# Recognition of a Fis family regulator by a nanobody

The target is a Fis family transcriptional regulator from Burkholderiaceae.

Target sequence: MSKRRRHRGRPARETGALPSVIRFSRGAELQLQLVPHVELEKLRDGTATEESWHTLAFRINVGQMLAQQHFAHAGDVLDAMARGVVAVAEVGKRFRRVGRFGCTGDEFRAIGAALTLTDDMQEATTRRQQLHATQTVYALATQRGAAATGELLPTRHA

Starting nanobody, numbered sequentially along the chain: EVQLQESGGGLVQAGGSLRLSCAASGRTSSILGMGWFRQAPGKEREFVAEIRRFSGRTYYADSVKGRFTISRDNAKNTVYLQMNSLKPEDTAVYYCAARDISTLEYAYWGQGTQVTVSS

Structure prediction before any mutation:
Amino acid sequence: MSKRRRHRGRPARETGALPSVIRFSRGAELQLQLVPHVELEKLRDGTATEESWHTLAFRINVGQMLAQQHFAHAGDVLDAMARGVVAVAEVGKRFRRVGRFGCTGDEFRAIGAALTLTDDMQEATTRRQQLHATQTVYALATQRGAAATGELLPTRHA
Amino acid sequence: EVQLQESGGGLVQAGGSLRLSCAASGRTSSILGMGWFRQAPGKEREFVAEIRRFSGRTYYADSVKGRFTISRDNAKNTVYLQMNSLKPEDTAVYYCAARDISTLEYAYWGQGTQVTVSS
């Protein structure tokens, strides 16, 4: 059964939300935020691919960039993101050594916390700030090559 | 460590309003979000509302939507729960709780403040 097209009357302003337009934009935004969390579950259940890892690594590095650029005053934010960056990098290094994707319980928790924190920071930044962070991460990944993509930015603990 | 101190509880007539406050002190940099739970006698503690630290996004239990509003004052490390159109069913001990930024679990809890709604 195909999903019905969005076909709504006037927005219901009194319910605290514009119905179809806001729900569609919000639904799409929530779906985009869910993709990395789904890929993280694949690390735990053994079905992750190299694309899964790249999705996680890119998202976590965007979060680290947002943290450094806009949330540096909150040192615990930087520490939580750094743990996620290190964890996702270790998953990638292990794959290159042994040919399989997986994570420890500590790595799963660190990556998960970093993803959730990235979601909150993204909601607290402008579209321009998000685009700039994304472009900067992409440029660094291109400049440094594939072997370095897991940890593109210095962590505060280093 | 984080300490949470609630205030603003009390006795109120049905249909009335109360505002709860929760001040955080100590290592407040470890907090990602703050909110409220409540526990009525003989019942399990239940979620009421939360506000996230950076986005200010709010979350509410269905039973309080449209009647309760959570807000924050980041300069004071304080969150507020404005409770309107109170019902006897809202009678409970209200607990402030905070999410740890590293684990995302509610790791910090206040001692609670009693809210009693009489008919």
């Amino acid at each position: 059964m195909s999903k019905r097209r969005r076909h709504r009357g006037r927005p219901a302003r009194e319910t605290g939300a514009l119905p179809s337009v806001i729900r569609f934009s919000r639904g799409a935004e929530l779906q985009l935020q869910l993709v990395p969390h789904v890929e993280l579950e694949k690390l735990r259940d053994g079905t992750a691919t190299e694309e899964s890892w790249h999705t996680l690594a890119f998202r976590i590095n965007v979060g680290q960039m947002l943290a450094q650029q806009h949330f540096a005053h909150a040192g615990d934010v930087l520490d939580a993101m750094a743990r996620g960056v290190v964890a996702v990098a270790e998953v990638g290094k292990r794959f290159r050594r042994v040919g399989r994707f997986g994570c420890t319980g500590d790595e799963f928790r660190a990556i998960g916390a970093a993803l959730t924190l990235t979601d909150d920071m993204q909601e607290a930044t402008t579209r321009r700030q998000q685009l700039h962070a994304t472009q900067t991460v992409y440029a660094l990944a291109t400049q440094r090559g594939a072997a370095a993509t897991g940890e593109l930015l210095p962590t505060r603990h280093a | 460590e984080v300490q949470l101190q609630e205030s603003g509880g009390g006795l109120v007539q049905a249909g009335g309003s109360l505002r709860l406050s929760c001040a955080a002190s100590g290592r407040t940099s470890s907090i990602l979000g703050m909110g409220w739970f409540r526990q009525a006698p003989g019942k399990e503690r239940e979620f009421v509302a939360e506000i996230r630290r950076f986005s200010g996004r709010t979350y509410y239990a269905d039973s309080v939507k449209g009647r309760f509003t959570i807000s924050r004052d980041n300069a004071k490390n304080t969150v507020y729960l404005q409770m309107n159109s109170l019902k006897p069913e809202d009678t409970a001990v209200y607990y402030c709780a905070a999410r740890d930024i590293s684990t995302l679990e509610y790791a910090y809890w206040g001692q609670g403040t009693q809210v009693t709604v009489s008919s």

All structures and binding effects here are inferred by computation, not measured.

## 1. Positions 55 and 101

The starting nanobody is the first template, and only a favored mutant replaces a template. Mutating serine 55 to glutamate and isoleucine 101 to methionine is strongly disfavored by the calculation. In the template, Ser55 hydrogen-bonds to target Asp120 beside Glu123, while binder Ile101 rests against target Val77 and Leu117. The mutant cannot be placed reliably, so repulsion between the glutamate and those acids is only a conjecture.

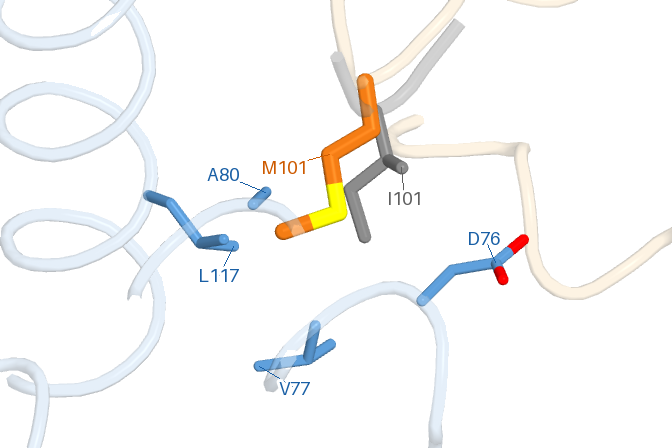
Isoleucine 101 to methionine, overlaid on the template pose near target Val77 and Leu117, with the old side chain gray, the new orange and target residues blue. Each close-up shows one of several predicted models, with close polar atoms joined by dashes; the text goes by what most predictions agree on, which may be fewer bonds.

## 2. Positions 57 and 101

Arginine 57 to lysine with isoleucine 101 to threonine is disfavored. Binder Lys57 keeps the salt bridge to target Glu123, but the smaller, more polar threonine loses target Val77, suggesting a poorer hydrophobic fit. The binder also shifts, and its Arg53 engages target Asp76 in place of its Arg27, Ser29 and Ser30.

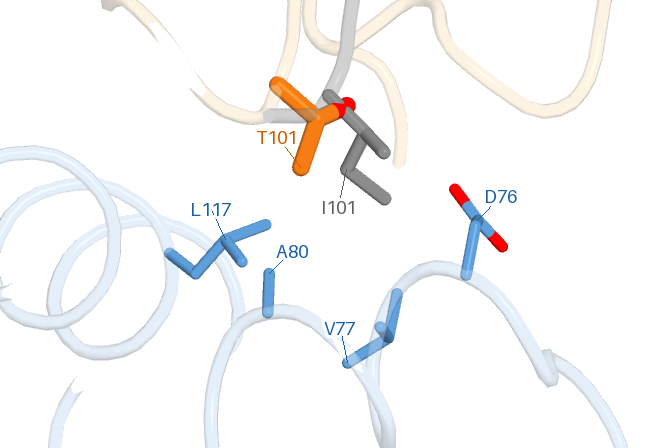
Isoleucine 101 to threonine, near target Val77 and Leu117.

## 3. Positions 27 and 55

Changing arginine 27 to lysine and serine 55 to threonine is disfavored. The lysine preserves the salt bridge to target Asp76. Binder Thr55 and neighboring Phe54 lose their hydrogen bonds to target Asp120, which now pairs with binder Arg52. Threonine retains a hydroxyl, but its added methyl may disturb the loop's fit.

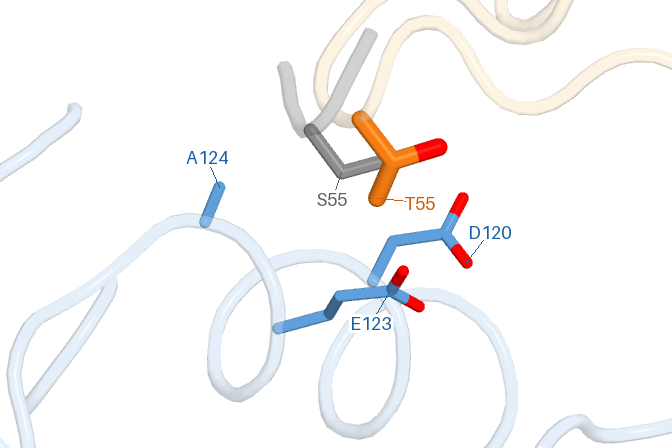
Serine 55 to threonine, beside target Asp120, Glu123 and Ala124.

## 4. Positions 29 and 30

Serine 29 to alanine and serine 30 to threonine give a mutant that the calculation disfavors. Both serines hydrogen-bond to target Asp76, whereas their replacements only graze it. The pose moves, and the binder's CDR3 loop loses contacts with target Arg83, Ala113 and Thr116, so the cost may extend beyond the mutated site.

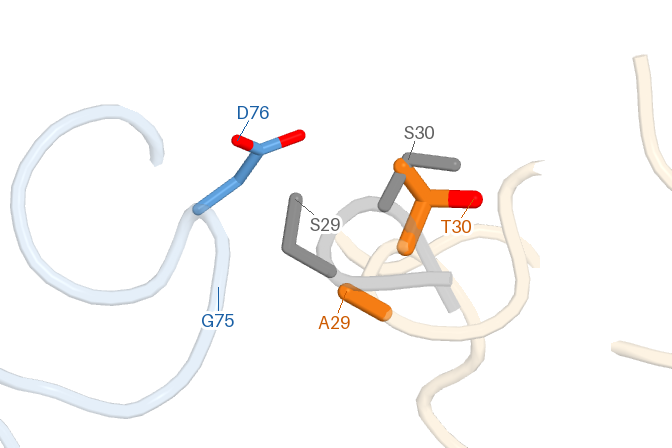
Serine 29 to alanine and serine 30 to threonine, near target Gly75 and Asp76.

## 5. Positions 54 and 103

Phenylalanine 54 to leucine with threonine 103 to serine is favored and becomes the template. The leucine still nestles against target Phe71, Val77 and Asp120, though it misses Leu117, so this patch apparently needs no aromatic ring. Target Asp120 trades hydrogen bonds from binder positions 54 and 55 for a salt bridge with binder Arg52. Position 103 has no lasting contact before or after, but neither mutation is tested alone.

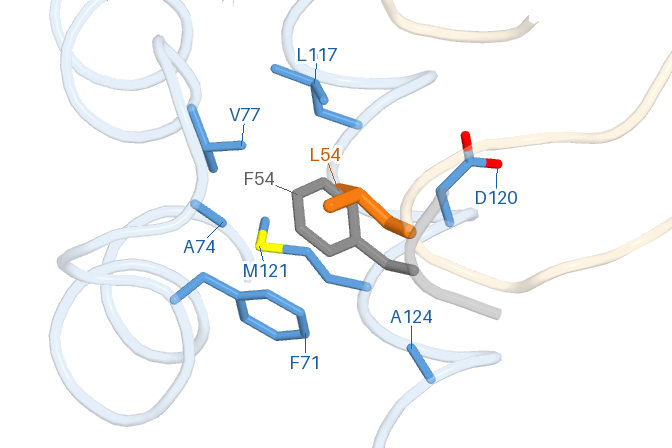
Phenylalanine 54 to leucine, among target Phe71, Val77, Leu117 and Asp120.

## 6. Positions 29 and 52

Serine 29 to threonine plus arginine 52 to lysine is strongly disfavored. Though chemically conservative, these mutations lose a hydrogen bond to target Asp76 and a salt bridge to target Asp120, respectively. Binder Arg27 and Leu104 also lose contacts, which gains by binder Leu32 and Arg53 apparently do not offset.

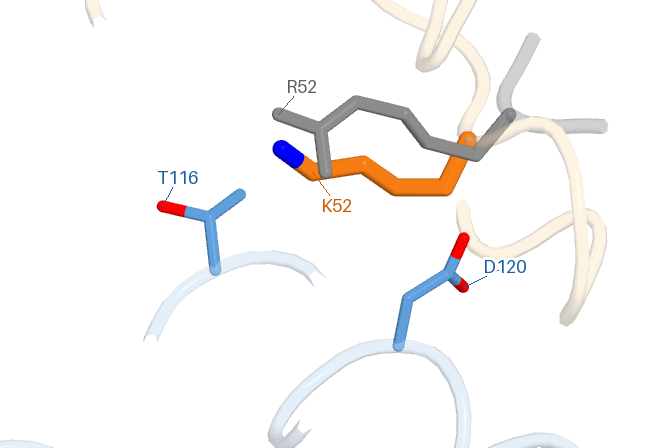
Arginine 52 to lysine, near target Thr116 and Asp120.

## 7. Positions 57, 99, 102 and 104

This mutant combines arginine 57 to lysine, arginine 99 to methionine, serine 102 to threonine and leucine 104 to glycine. The calculation favors it, and all four enter the template. The lysine lies against target Glu123 without the former salt bridge, the methionine brushes target Thr116, and the threonine settles against target Arg83. The glycine surrenders most contact with target Ala113 and Thr116.

In the shifted pose, binder Leu32 covers target Thr116 and Leu117, and binder Leu54 gains a backbone hydrogen bond to target Asp120. This fit may outweigh the salt bridges also lost by binder Arg27 and Arg52, but no single mutation can be credited.

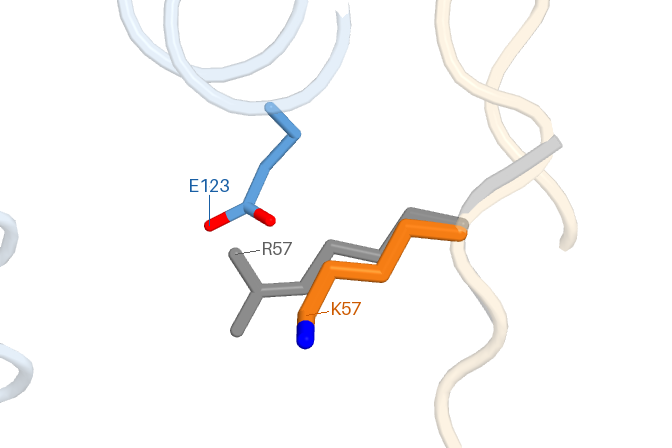
Arginine 57 to lysine beside target Glu123, with the old binder overlaid on the new pose.

## 8. Positions 29, 55, 101 and 103

Together, serine 29 to asparagine, serine 55 to methionine, isoleucine 101 to valine and serine 103 to tyrosine are strongly disfavored. No dependable pose emerges. Methionine lacks the hydroxyl that binder Ser55 offers target Asp120, valine shortens a side chain touching target Val77 and Leu117, and tyrosine adds bulk beside target Arg109. Any of these could contribute.

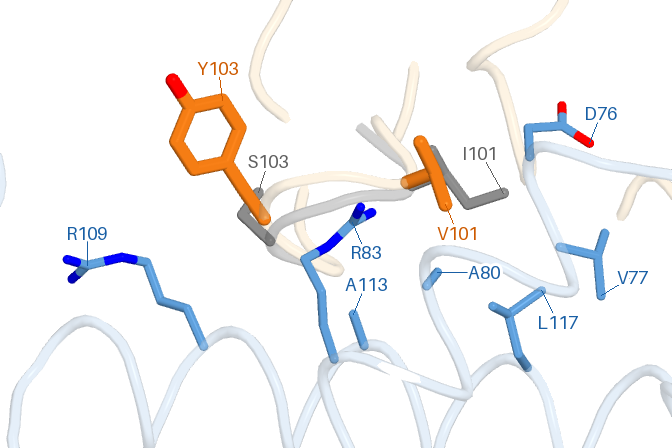
Isoleucine 101 to valine and serine 103 to tyrosine, overlaid on the template pose near target Val77, Arg109 and Leu117.

## 9. Positions 32, 53, 54 and 102

Leucine 32 to proline, arginine 53 to alanine, leucine 54 to methionine and threonine 102 to serine are jointly disfavored. The proline loses target Thr116, and the alanine cannot sustain the salt bridge to target Asp76. As the binder shifts, the methionine exchanges target Val77 for Leu117 and Met121, and the new serine hydrogen-bonds to target Arg83. These gains seem insufficient.

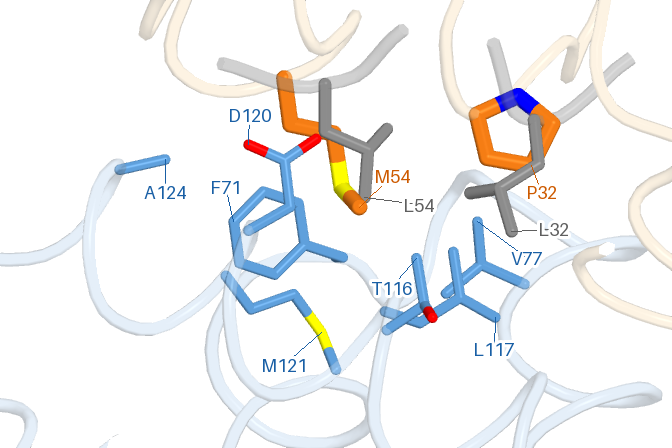
Leucine 54 to methionine and leucine 32 to proline, near target Phe71, Thr116, Leu117 and Met121.

## 10. Positions 31 and 107

Isoleucine 31 to threonine with alanine 107 to aspartate is favored, and both are carried forward. Neither position holds a persistent target contact before or after. The pose adjusts and binder Leu32 reaches target Ala113, but the contacts offer no direct explanation.

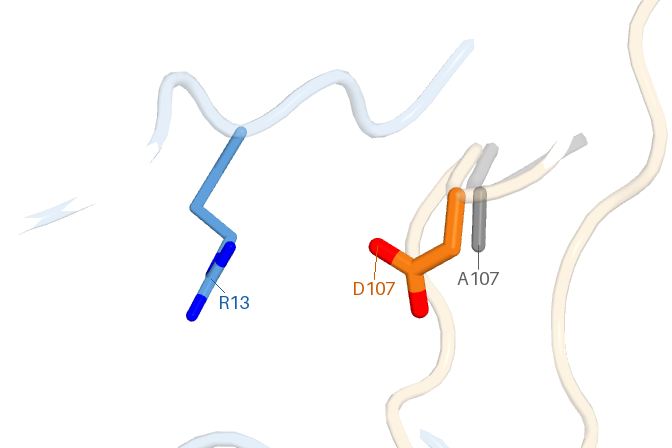
Alanine 107 to aspartate, shown with target Arg13.

## 11. Positions 52 and 106

Mutating arginine 52 to proline and tyrosine 106 to arginine is strongly disfavored. The proline scarcely reaches target Asp120, on which binder Arg52 rests. The template's Tyr106 lies along target Glu14, Thr15 and Gly16 and shares a main-chain hydrogen bond with that glutamate. Its replacement keeps none of this, plausibly releasing an anchor.

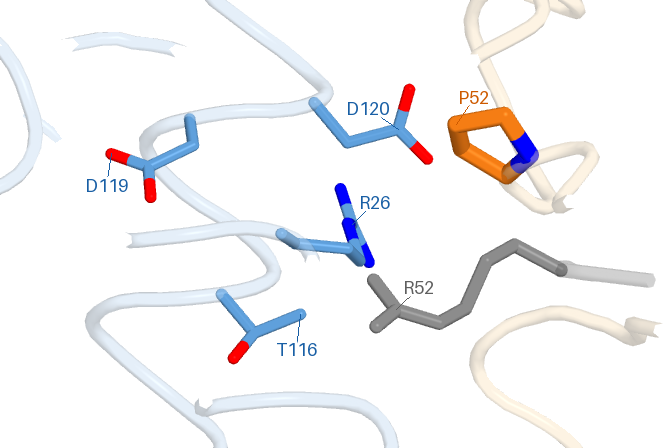
Arginine 52 to proline, near target Thr116, Asp119 and Asp120.

## 12. Positions 102 and 106

Threonine 102 to valine and tyrosine 106 to alanine yield a disfavored mutant. The valine makes fuller contact with target Arg83, but the alanine lets go of the target's Glu14–Gly16 loop, and binder Ser103 leaves target Arg109. The tyrosine ring may help hold the two backbones together.

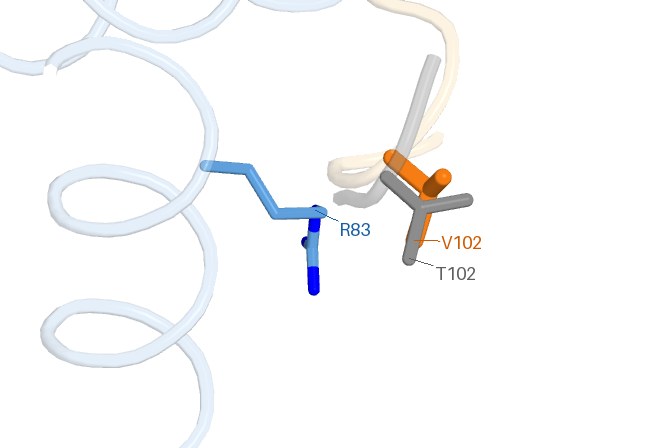
Threonine 102 to valine, beside target Arg83.

## 13. Positions 31 and 101

Reverting threonine 31 to isoleucine while changing isoleucine 101 to leucine is disfavored. Binder Leu101 keeps target Asp76 and Ala80 but loses Leu117, and binder Leu32 slips off target Ala113. Side-chain shape may matter at 101, although the reversion could contribute despite making no steady contact.

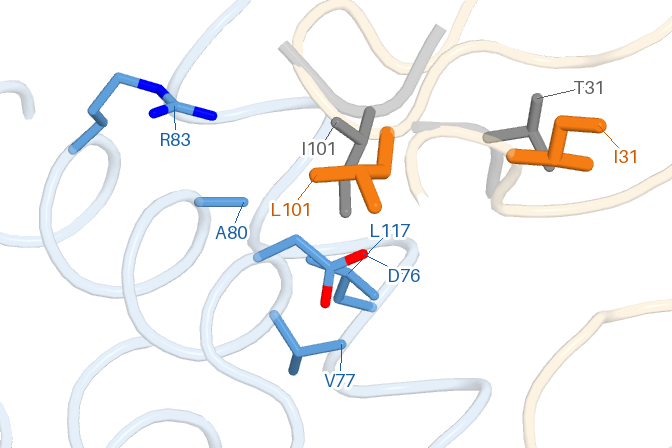
Isoleucine 101 to leucine and threonine 31 to isoleucine, with target Asp76, Ala80 and Leu117.

## 14. Positions 103 and 104

Serine 103 to isoleucine with glycine 104 to arginine is strongly disfavored by the calculation. The isoleucine retains target Arg109, and the arginine adds contact with target Gly112 and Thr116. Yet the pose changes, and binder Leu32, Arg53 and Glu105 lose interactions with target Ala113, Asp120 and Arg109, respectively. The added bulk may displace the binder.

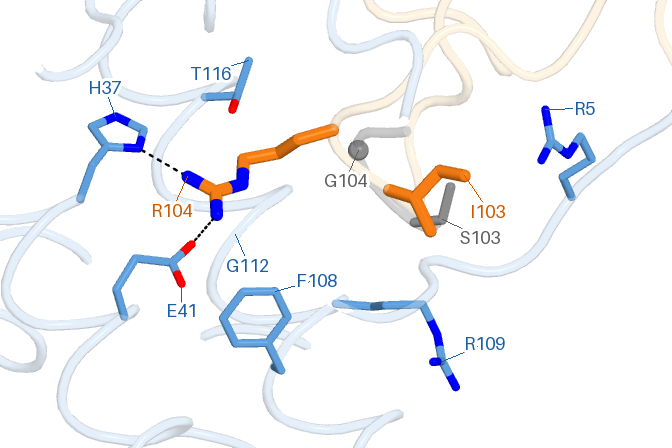
Glycine 104 to arginine and serine 103 to isoleucine, near target Arg109, Gly112 and Thr116.

## 15. Positions 106 and 107

The pairing of tyrosine 106 to aspartate and aspartate 107 to serine is strongly disfavored. Binder position 106 again loses the target loop, while 107 remains without stable contact. Aspartate lacks the ring's broad surface and may also be repelled by target Glu14.

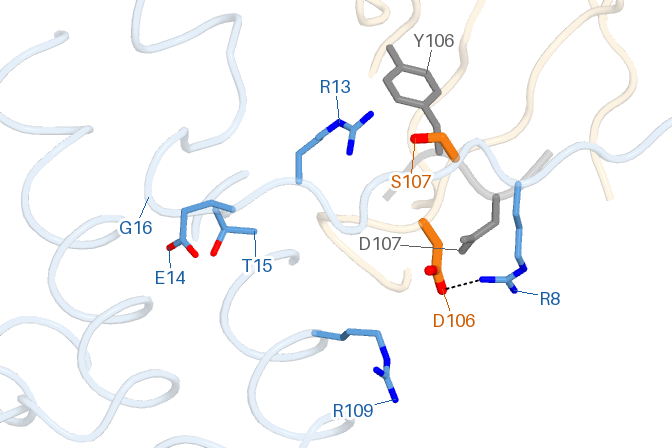
Tyrosine 106 to aspartate and aspartate 107 to serine, near target Arg13 through Gly16.

## 16. Positions 32, 52, 101 and 104

Leucine 32 to alanine, arginine 52 to tyrosine, isoleucine 101 to phenylalanine and glycine 104 to asparagine make a strongly disfavored combination. The mutant's placement is too uncertain to assign contacts. Shrinking binder Leu32 while enlarging binder Ile101 could spoil their shared packing around target Leu117, but the cause is unresolved.

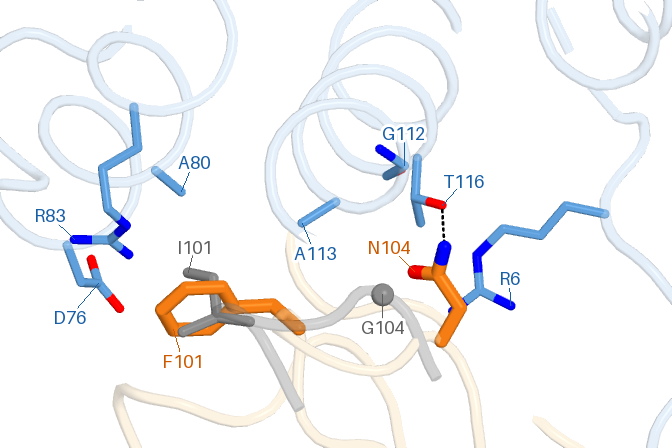
Isoleucine 101 to phenylalanine and glycine 104 to asparagine, overlaid on the template pose near target Asp76, Ala80 and Ala113.

## What the target asks of a binder

Mutant 10 is the best design overall, strongly favored by the calculation over the start, with a confidently predicted interface.

Final sequence: EVQLQESGGGLVQAGGSLRLSCAASGRTSSTLGMGWFRQAPGKEREFVAEIRRLSGKTYYADSVKGRFTISRDNAKNTVYLQMNSLKPEDTAVYYCAAMDITSGEYDYWGQGTQVTVSS

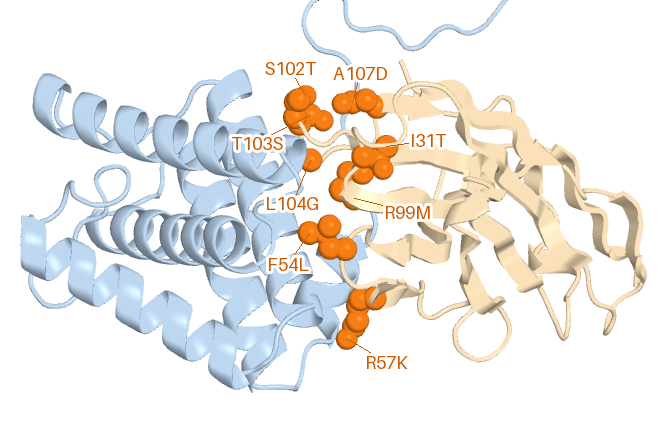
The final complex, with the target pale blue, the binder pale orange and side chains that differ from the start as orange spheres.

On the target's helical face, the predictions favor aliphatic side chains: binder Leu32 and Ile101 around target Leu117, and binder Leu54 against target Phe71 and Val77. The neighboring acids take polar partners, with binder Arg53 bridging to target Asp76, binder Arg52 and the small hydroxyl-bearing Ser55 meeting target Asp120, and binder Lys57 lying against target Glu123.

At the target's Arg13–Gly16 loop, the predictions favor keeping binder Tyr106. Binder Phe37, Phe47 and Trp109 add aromatic packing there, and binder Arg45 and Glu105 pair with target Glu14 and Arg13, though no mutant tests these supporting residues.

The calculations argue against replacing binder Ser55, Ile101 or Tyr106, against bulk at 103 and 104, and against judging a design by its salt bridges alone. Since every mutant carries several mutations, each positional preference remains an inference.